A tryptophan, set among leucines and polar side chains, marks the helical surface of the flagellar protein FliJ from Nitrospira that is the target of this 79-residue minibinder. All structures here are modelled, and every effect on binding is a prediction drawn from them, not a measurement.

Target sequence: MSLDSIRKVHAQTVEVLMMELSDIVHTLARREEQYRSMEIQIQRDAEAYAQQTGQGMTIEELLEWQGKMSAQRDALQEVRVSIDRTTGLWQQTQERLLQARQECKLLERVAERRKTAVRAVMARREQRETDEAAHRQVSIRGDGES

Starting binder sequence: MSLEGKARYREAMAEWFDKMDESHNEYREASEELERILDEAGASEEQREAARKKLFQAALKVLLELVEELKRILSMGEE

Predicted starting complex, target first:
């Protein structure tokens, strides 16, 4: 595999990781807002439950409230688990992105060293050709060889 | 895209990565300082979790701004 092909693969990896990081960050922001909204709703429902208890409750109403609070707690926990998992992905993706970028910079330095080496070879070749052309020009002007 | 346009794009991406590194280092340093403060105060686990959540939310806000900036830079490259 050529250096240019390897560099292209690494650049694509950086681009993919940047897009993945963007998706992860937006997911975290959405889940954090969802978590906050659910906390507020749970607090509102707890206040409503306390008020209803003061007015009297049937057993049916109590069981309904218990089921609702249990479901809300479970849903909140599911969002928390999602946030924790996505945070781990964020950290992993950020590490991968920084590593991929360092590798791209390393390969860029290798490519530049090769390009510089090729230019140096061509410059020496051009200098020899220029020197030879100057020599021939002097001979043509009638230095008289024969 | 022009050679001048490609140069501006590369510069913007380099600057974005510098901001990303800075944001990462700032969060790490702030996390370490927060843990020292919590330890010195003898904070409960509940207090520690609340404080860590606040710092995480602040870091997430910074990261979201960086991601929005990245979108603008990537759209430069499409032109």
């Amino acid at each position: 595999m050529s250096l240019d092909s390897i560099r292209k693969v690494h650049a694509q990896t950086v681009e993919v990781l940047m897009m993945e990081l963007s998706d992860i960050v937006h997911t975290l922001a959405r889940r954090e807002e969802q978590y906050r909204s659910m906390e507020i709703q749970i607090q509102r429902d707890a206040e409503a439950y306390a008020q209803q208890t003061g007015q009297g409750m049937t057993i049916e109403e109590l069981l309904e409230w218990q089921g609702k609070m249990s479901a809300q707690r479970d849903a909140l926990q599911e969002v928390r688990v999602s946030i924790d998992r996505t945070t781990g992905l964020w950290q992993q993706t950020q590490e991968r992105l920084l590593q991929a970028r360092q590798e791209c910079k390393l390969l860029e330095r290798v490519a530049e060293r090769r390009k510089t080496a090729v230019r140096a070879v061509m410059a020496r070749r051009e200098q020899r050709e220029t020197d030879e052309a100057a020599h021939r020009q002097v001979s043509i002007r009638g230095d008289g060889e024969s | 895209m022009s050679l001048e346009g490609k140069a501006r794009y590369r510069e913007a991406m380099a600057e974005w990565f510098d901001k990303m590194d800075e944001s990462h280092n700032e969060y790490r340093e702030a996390s370490e300082e927060l843990e020292r403060i919590l330890d010195e105060a003898g904070a409960s686990e509940e207090q520690r979790e609340a404080a860590r959540k606040k710092l995480f939310q602040a870091a997430l806000k910074v990261l979201l701004e960086l991601v929005e900036e990245l979108k603008r830079i990537l759209s430069m490259g499409e032109e």

The binder's first helix lies along target M18, L21 and L97 and reaches the tryptophan, W90, while its second helix follows target S22 through E32. Each variant is made from the running best, initially the starting design, and compared with it.

H24L replaces a first-helix histidine that only grazes target Q94. Predicted affinity for the target after this mutation is sharply reduced. The variant cannot be placed reliably, so its contacts are unknown, though a polar side chain may suit the neighbouring glutamine better than leucine does.

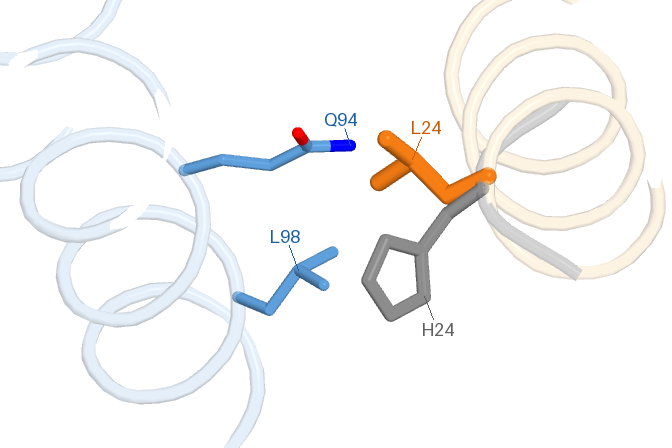
H24L laid onto the earlier design's pose, with the old side chain in gray, the new one in orange and target Q94 and L98 in blue. In every panel, a dashed line is a polar contact in that particular model; only those that persist from model to model count as bonds in the text.

D21E lengthens an acidic first-helix side chain at the edge of target L98. What happens to computed binding is that it stays about level. Binder M20 gains contact with target Q94, but the glutamate remains as peripheral as the aspartate, and D21 is kept.

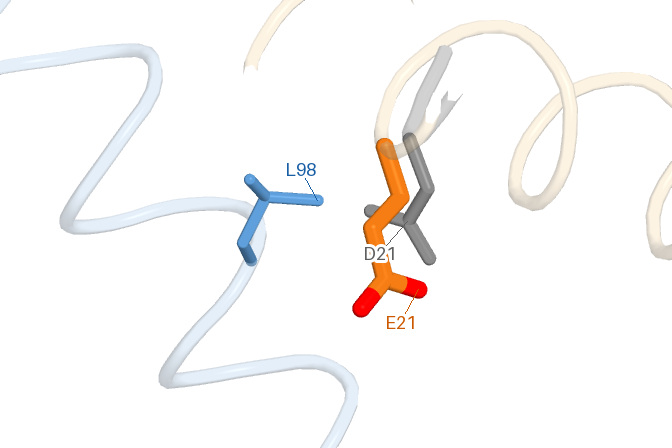
D21E beside target L98.

M20I puts a branched residue in place of the first-helix methionine resting on target L21. Owing to this mutation, the complex is predicted to weaken. No dependable binding mode emerges; branching next to the backbone may fit poorly here.

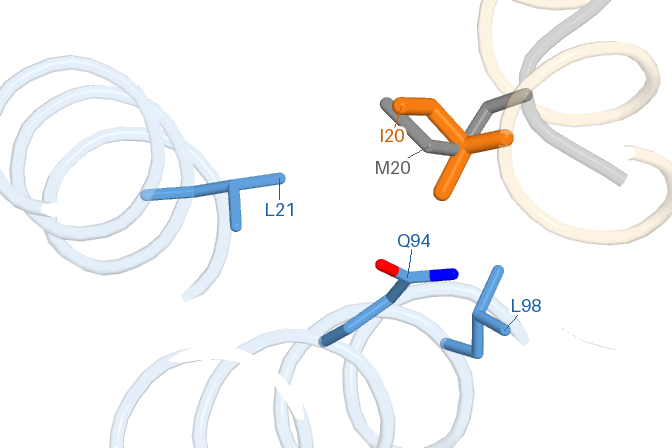
M20I with target L21, Q94 and L98.

Y27M removes the first-helix ring that lies against target W90. Carrying it, the design is expected to be a much weaker binder than the running best. Its placement becomes uncertain, plausibly because a flexible methionine cannot reproduce the fit between two aromatic rings.

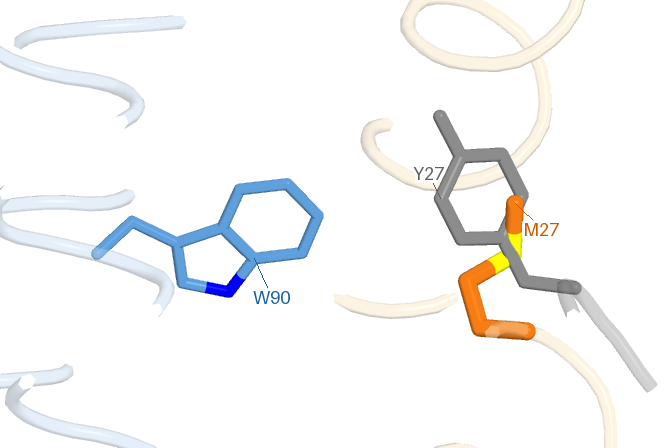
Y27M next to target W90.

F56Y adds a hydroxyl to a second-helix ring seated among target L28, E32, T87 and W90. Computed against the running best, the outcome is strongly negative for binding. The model settles on no trustworthy arrangement. A likely cause is that this enclosed spot offers the hydroxyl too little room or no suitable partner.

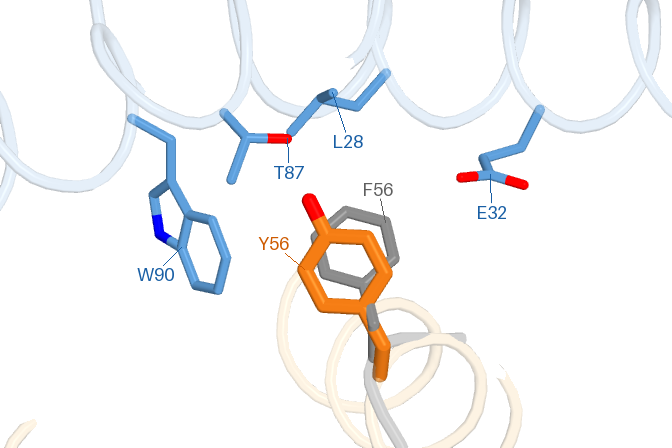
F56Y laid onto the earlier design's pose, among target L28, E32, T87 and W90.

W16V shrinks the first-helix tryptophan that covers target L97. Introducing it into the binder greatly lowers predicted affinity. The complex is no longer well defined, and valine is probably too short to reach the same surface. The starting design remains the running best.

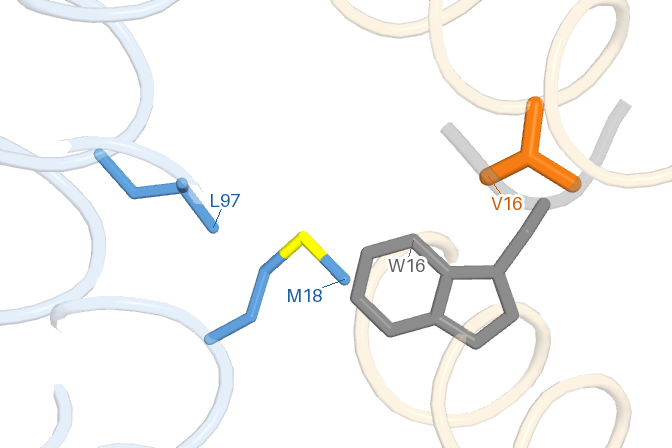
W16V with target M18 and L97.

L74W enlarges a leucine near the end of the second helix that just brushes target M18. Modelled affinity after the mutation is essentially unchanged. The tryptophan leans on target M19 and binder M20 meets target Q94, while binder Q57 loses its hydrogen bond to target E32. These shifts may cancel, and the mutation is not retained.

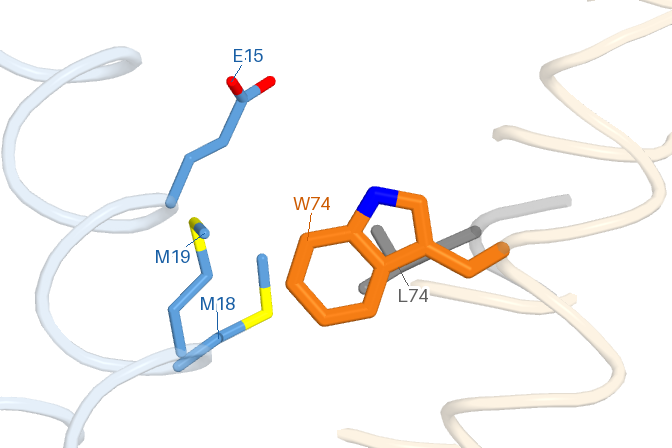
L74W near target E15, M18 and M19.

L74K gives the same leucine, marginal to target M18, a positively charged replacement. What happens to predicted binding is that it goes up. The lysine forms a salt bridge with target E15, and binder W16 gains contact with target M18. Charge pairing at the rim may help in this background, and the variant becomes the running best.

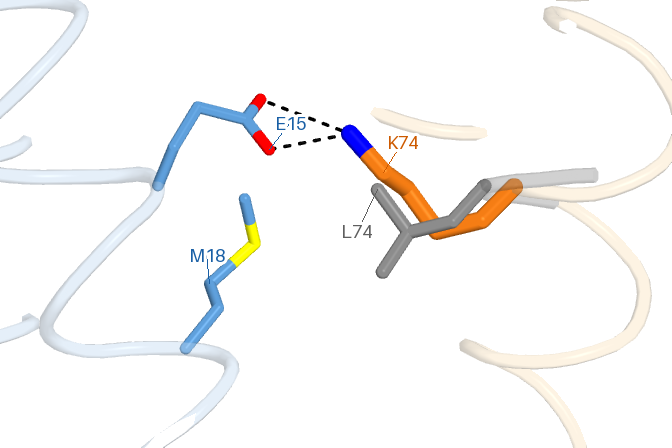
L74K with target E15 and M18.

M20L exchanges the first-helix methionine, which in the running best lies against target Q94. Owing to this mutation, the modelled complex strengthens markedly. Leucine nestles among target L21, Q94, L97 and L98, with a backbone hydrogen bond to Q94, although binder K71 loses its hydrogen bond to target H26. Leucine branches farther from the backbone than isoleucine and may therefore fit this leucine-lined patch more easily. M20L is carried forward.

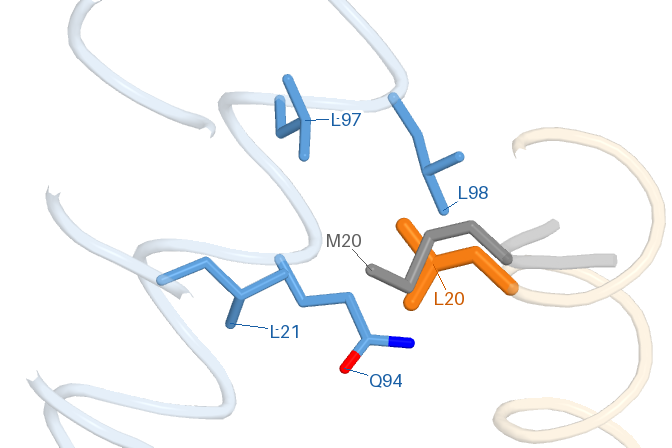
M20L among target L21, Q94, L97 and L98.

F17L trims a first-helix ring that spans target M18, L97 and R101. With it, the design is predicted to be a weaker binder than the running best. Leucine keeps those partners, and target R101 gains a backbone hydrogen bond with binder A14 and a salt bridge with binder D18. However, binder W16, L20 and F56 lose touch with target L97, L98 and T87, respectively, suggesting that the ring helps seat the wider interface. F17 stays.

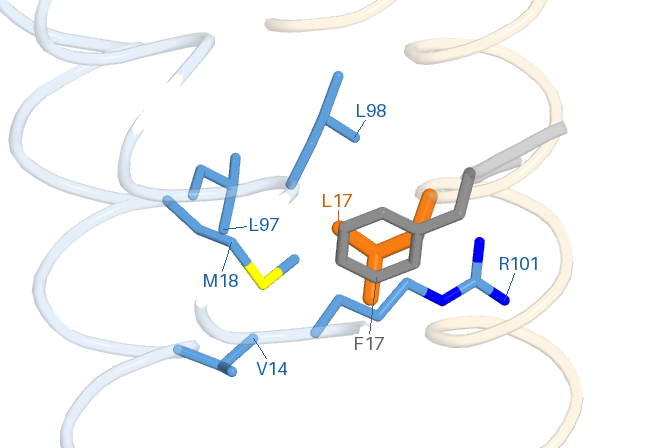
F17L with target V14, M18, L97, L98 and R101.

K53W replaces a second-helix lysine that is salt-bridged to target E39. Computed against the running best, the outcome is positive for binding. The indole lies against target E32, Y35, R80 and I83. Elsewhere, binder F17 reaches target V14 and binder Q57 closes on target E32, while binder F56 parts from target T87. Broad packing seems to outweigh the ion pair, and removing a positive charge near target R80 may also help. K53W joins the running best.

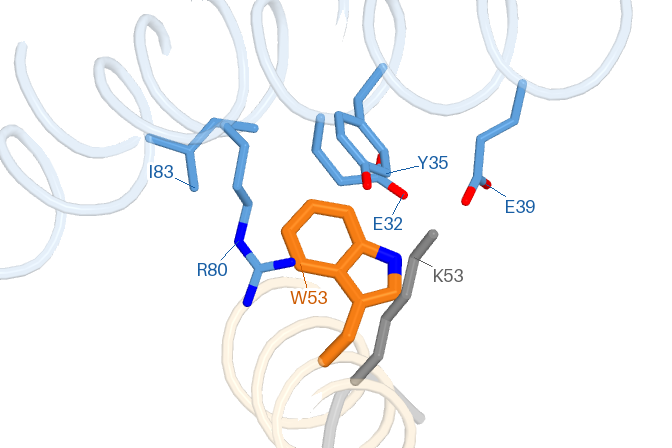
K53W with target E32, Y35, E39, R80 and I83.

K71L removes a second-helix lysine that, in the current model, again hydrogen-bonds to target H26. Introducing it leaves expected affinity about where it was. Leucine only skims target M19, S22 and H26, which suggests that the hydrogen bond contributes little. K71 is kept.

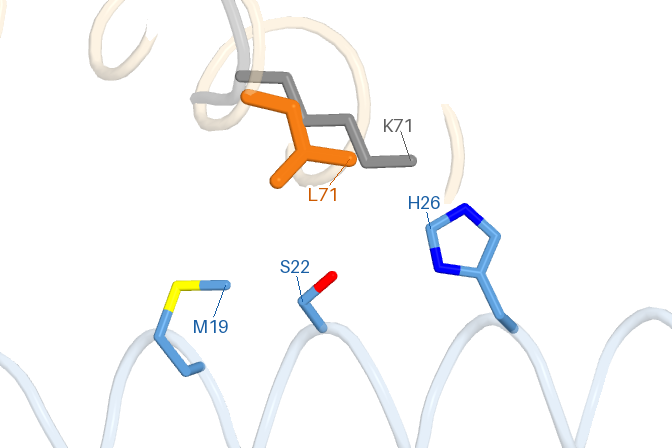
K71L near target M19, S22 and H26.

A14D places an acid on the first helix, where alanine scarcely reaches target R101. Predicted affinity after the mutation is much the same. The aspartate forms salt bridges with target R101 and K105, but exposed ion pairs may do little more than repay the cost of displacing water. The mutation is not carried forward.

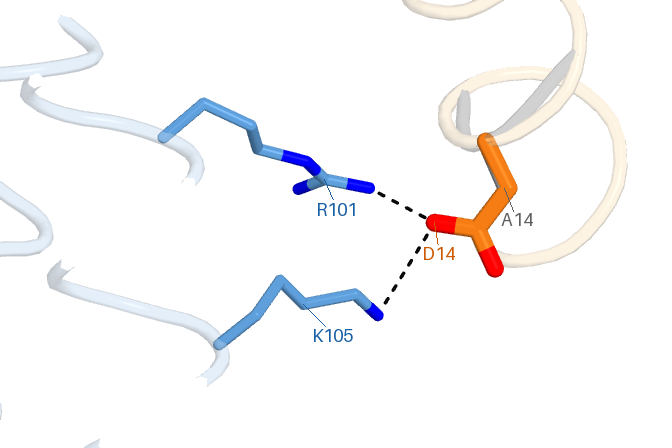
A14D beside target R101 and K105.

W53Q substitutes an amide for the indole that covers target E32, Y35, R80 and I83. What happens to modelled binding is that it goes down. Glutamine hydrogen-bonds to target E32, while binder Q57 loses its hold on that residue and binder F56 regains target T87. As with lysine, a polar link appears to be worth less here than a broad ring surface, and W53 stays.

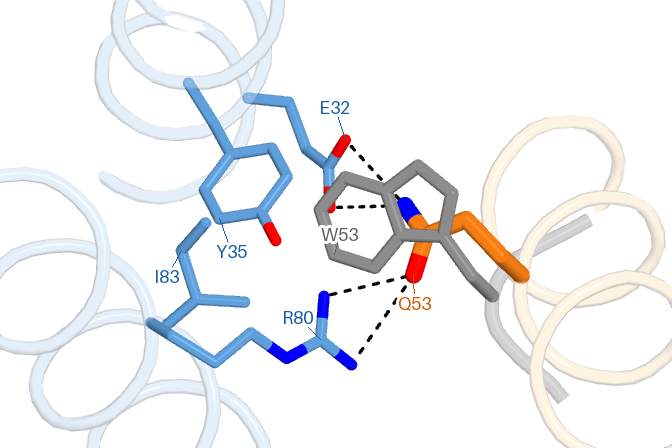
W53Q with target E32, Y35, R80 and I83.

L20M restores methionine in place of the leucine that contacts target L21, Q94, L97 and L98. With this mutation, the complex is predicted to hold about as before. Methionine retains only the packing and backbone hydrogen bond with target Q94. The contacts do not explain why reversing a large gain costs so little, although W53, added since, may make the interface less dependent on this position. L20 is retained.

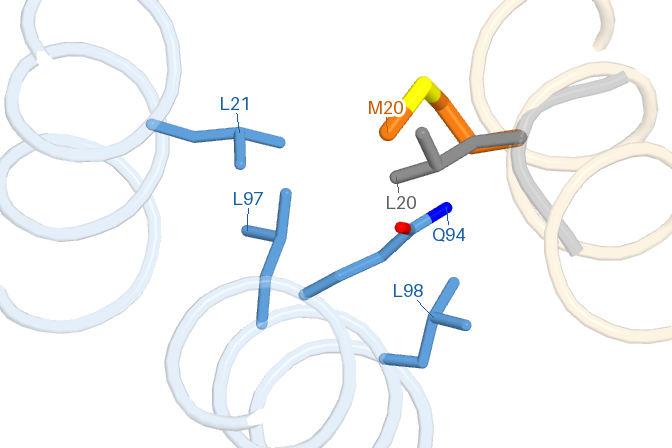
L20M among target L21, Q94, L97 and L98.

L63A shortens a second-helix leucine that meets target V25 and W90. Carrying it, the design is expected to be a stronger binder than the running best. Alanine still touches both residues. On the first helix, H24 now hydrogen-bonds to target Q91 and Q94, and Y27 reaches target Q91. Binder L20 gives up its backbone hydrogen bond to target Q94, and binder Q57 its packing against target E32. The smaller side chain may let the binder settle more closely around W90, and the mutation is carried forward.

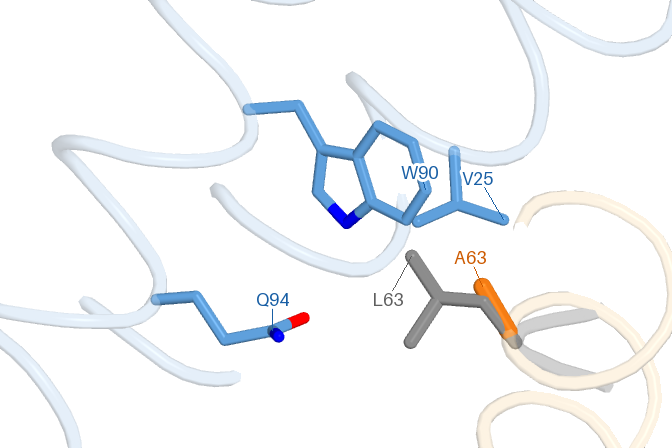
L63A with target V25, W90 and Q94.

K74L returns leucine to the position salt-bridged to target E15. Computed against the running best, the outcome is roughly flat for binding. The bridge disappears and leucine makes only glancing contact with target M18, so the ion pair seems dispensable in this background despite its earlier benefit. K74 remains.

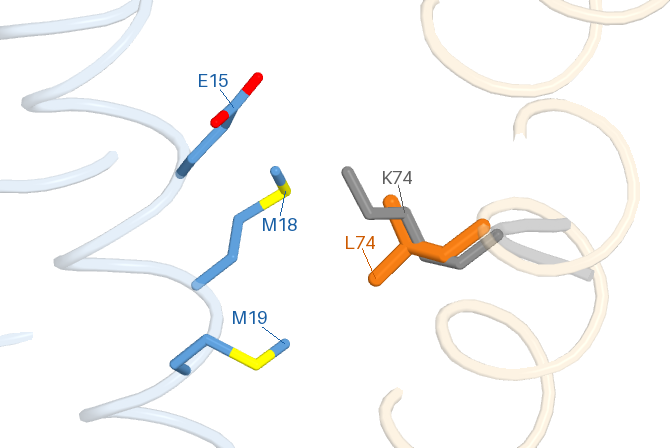
K74L near target E15, M18 and M19.

The best design overall is M20L/K53W/L63A/L74K. It is predicted to bind far better than the starting design, and its interface is modelled with confidence.

Final binder sequence: MSLEGKARYREAMAEWFDKLDESHNEYREASEELERILDEAGASEEQREAARWKLFQAALKVALELVEELKRIKSMGEE

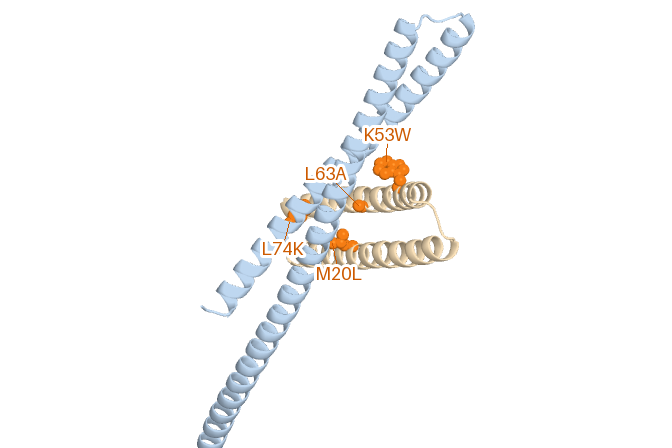
The whole final complex, with the target in pale blue, the binder in pale orange and the side chains of M20L/K53W/L63A/L74K as orange spheres.

On this target, the predictions favor an interface carried by aromatic side chains from both binder helices. On the first, W16 covers target L97, F17 spans target V14, M18, L97 and R101, and Y27 meets target W90. On the second, F56 sits among target L28, E32, I83 and W90, and position 53 does better with tryptophan, against target Y35, R80 and I83, than with lysine or glutamine.

Between these rings, fit appears to matter more than bulk. Alanine is favored over leucine at binder position 63, opposite target V25 and W90, and histidine over leucine at 24, facing target Q91 and Q94. Leucine is the safest choice at 20, although methionine does about as well once W53 is present. Polar contacts at the rim count for less: lysine at binder position 74 helps in one background and is dispensable in another, while adding salt bridges at 14 or removing the hydrogen bond at 71 makes little predicted difference.

The predictions argue against smaller, nonaromatic side chains at binder positions 16, 17 and 27, isoleucine at 20, and a hydroxyl on the ring at 56.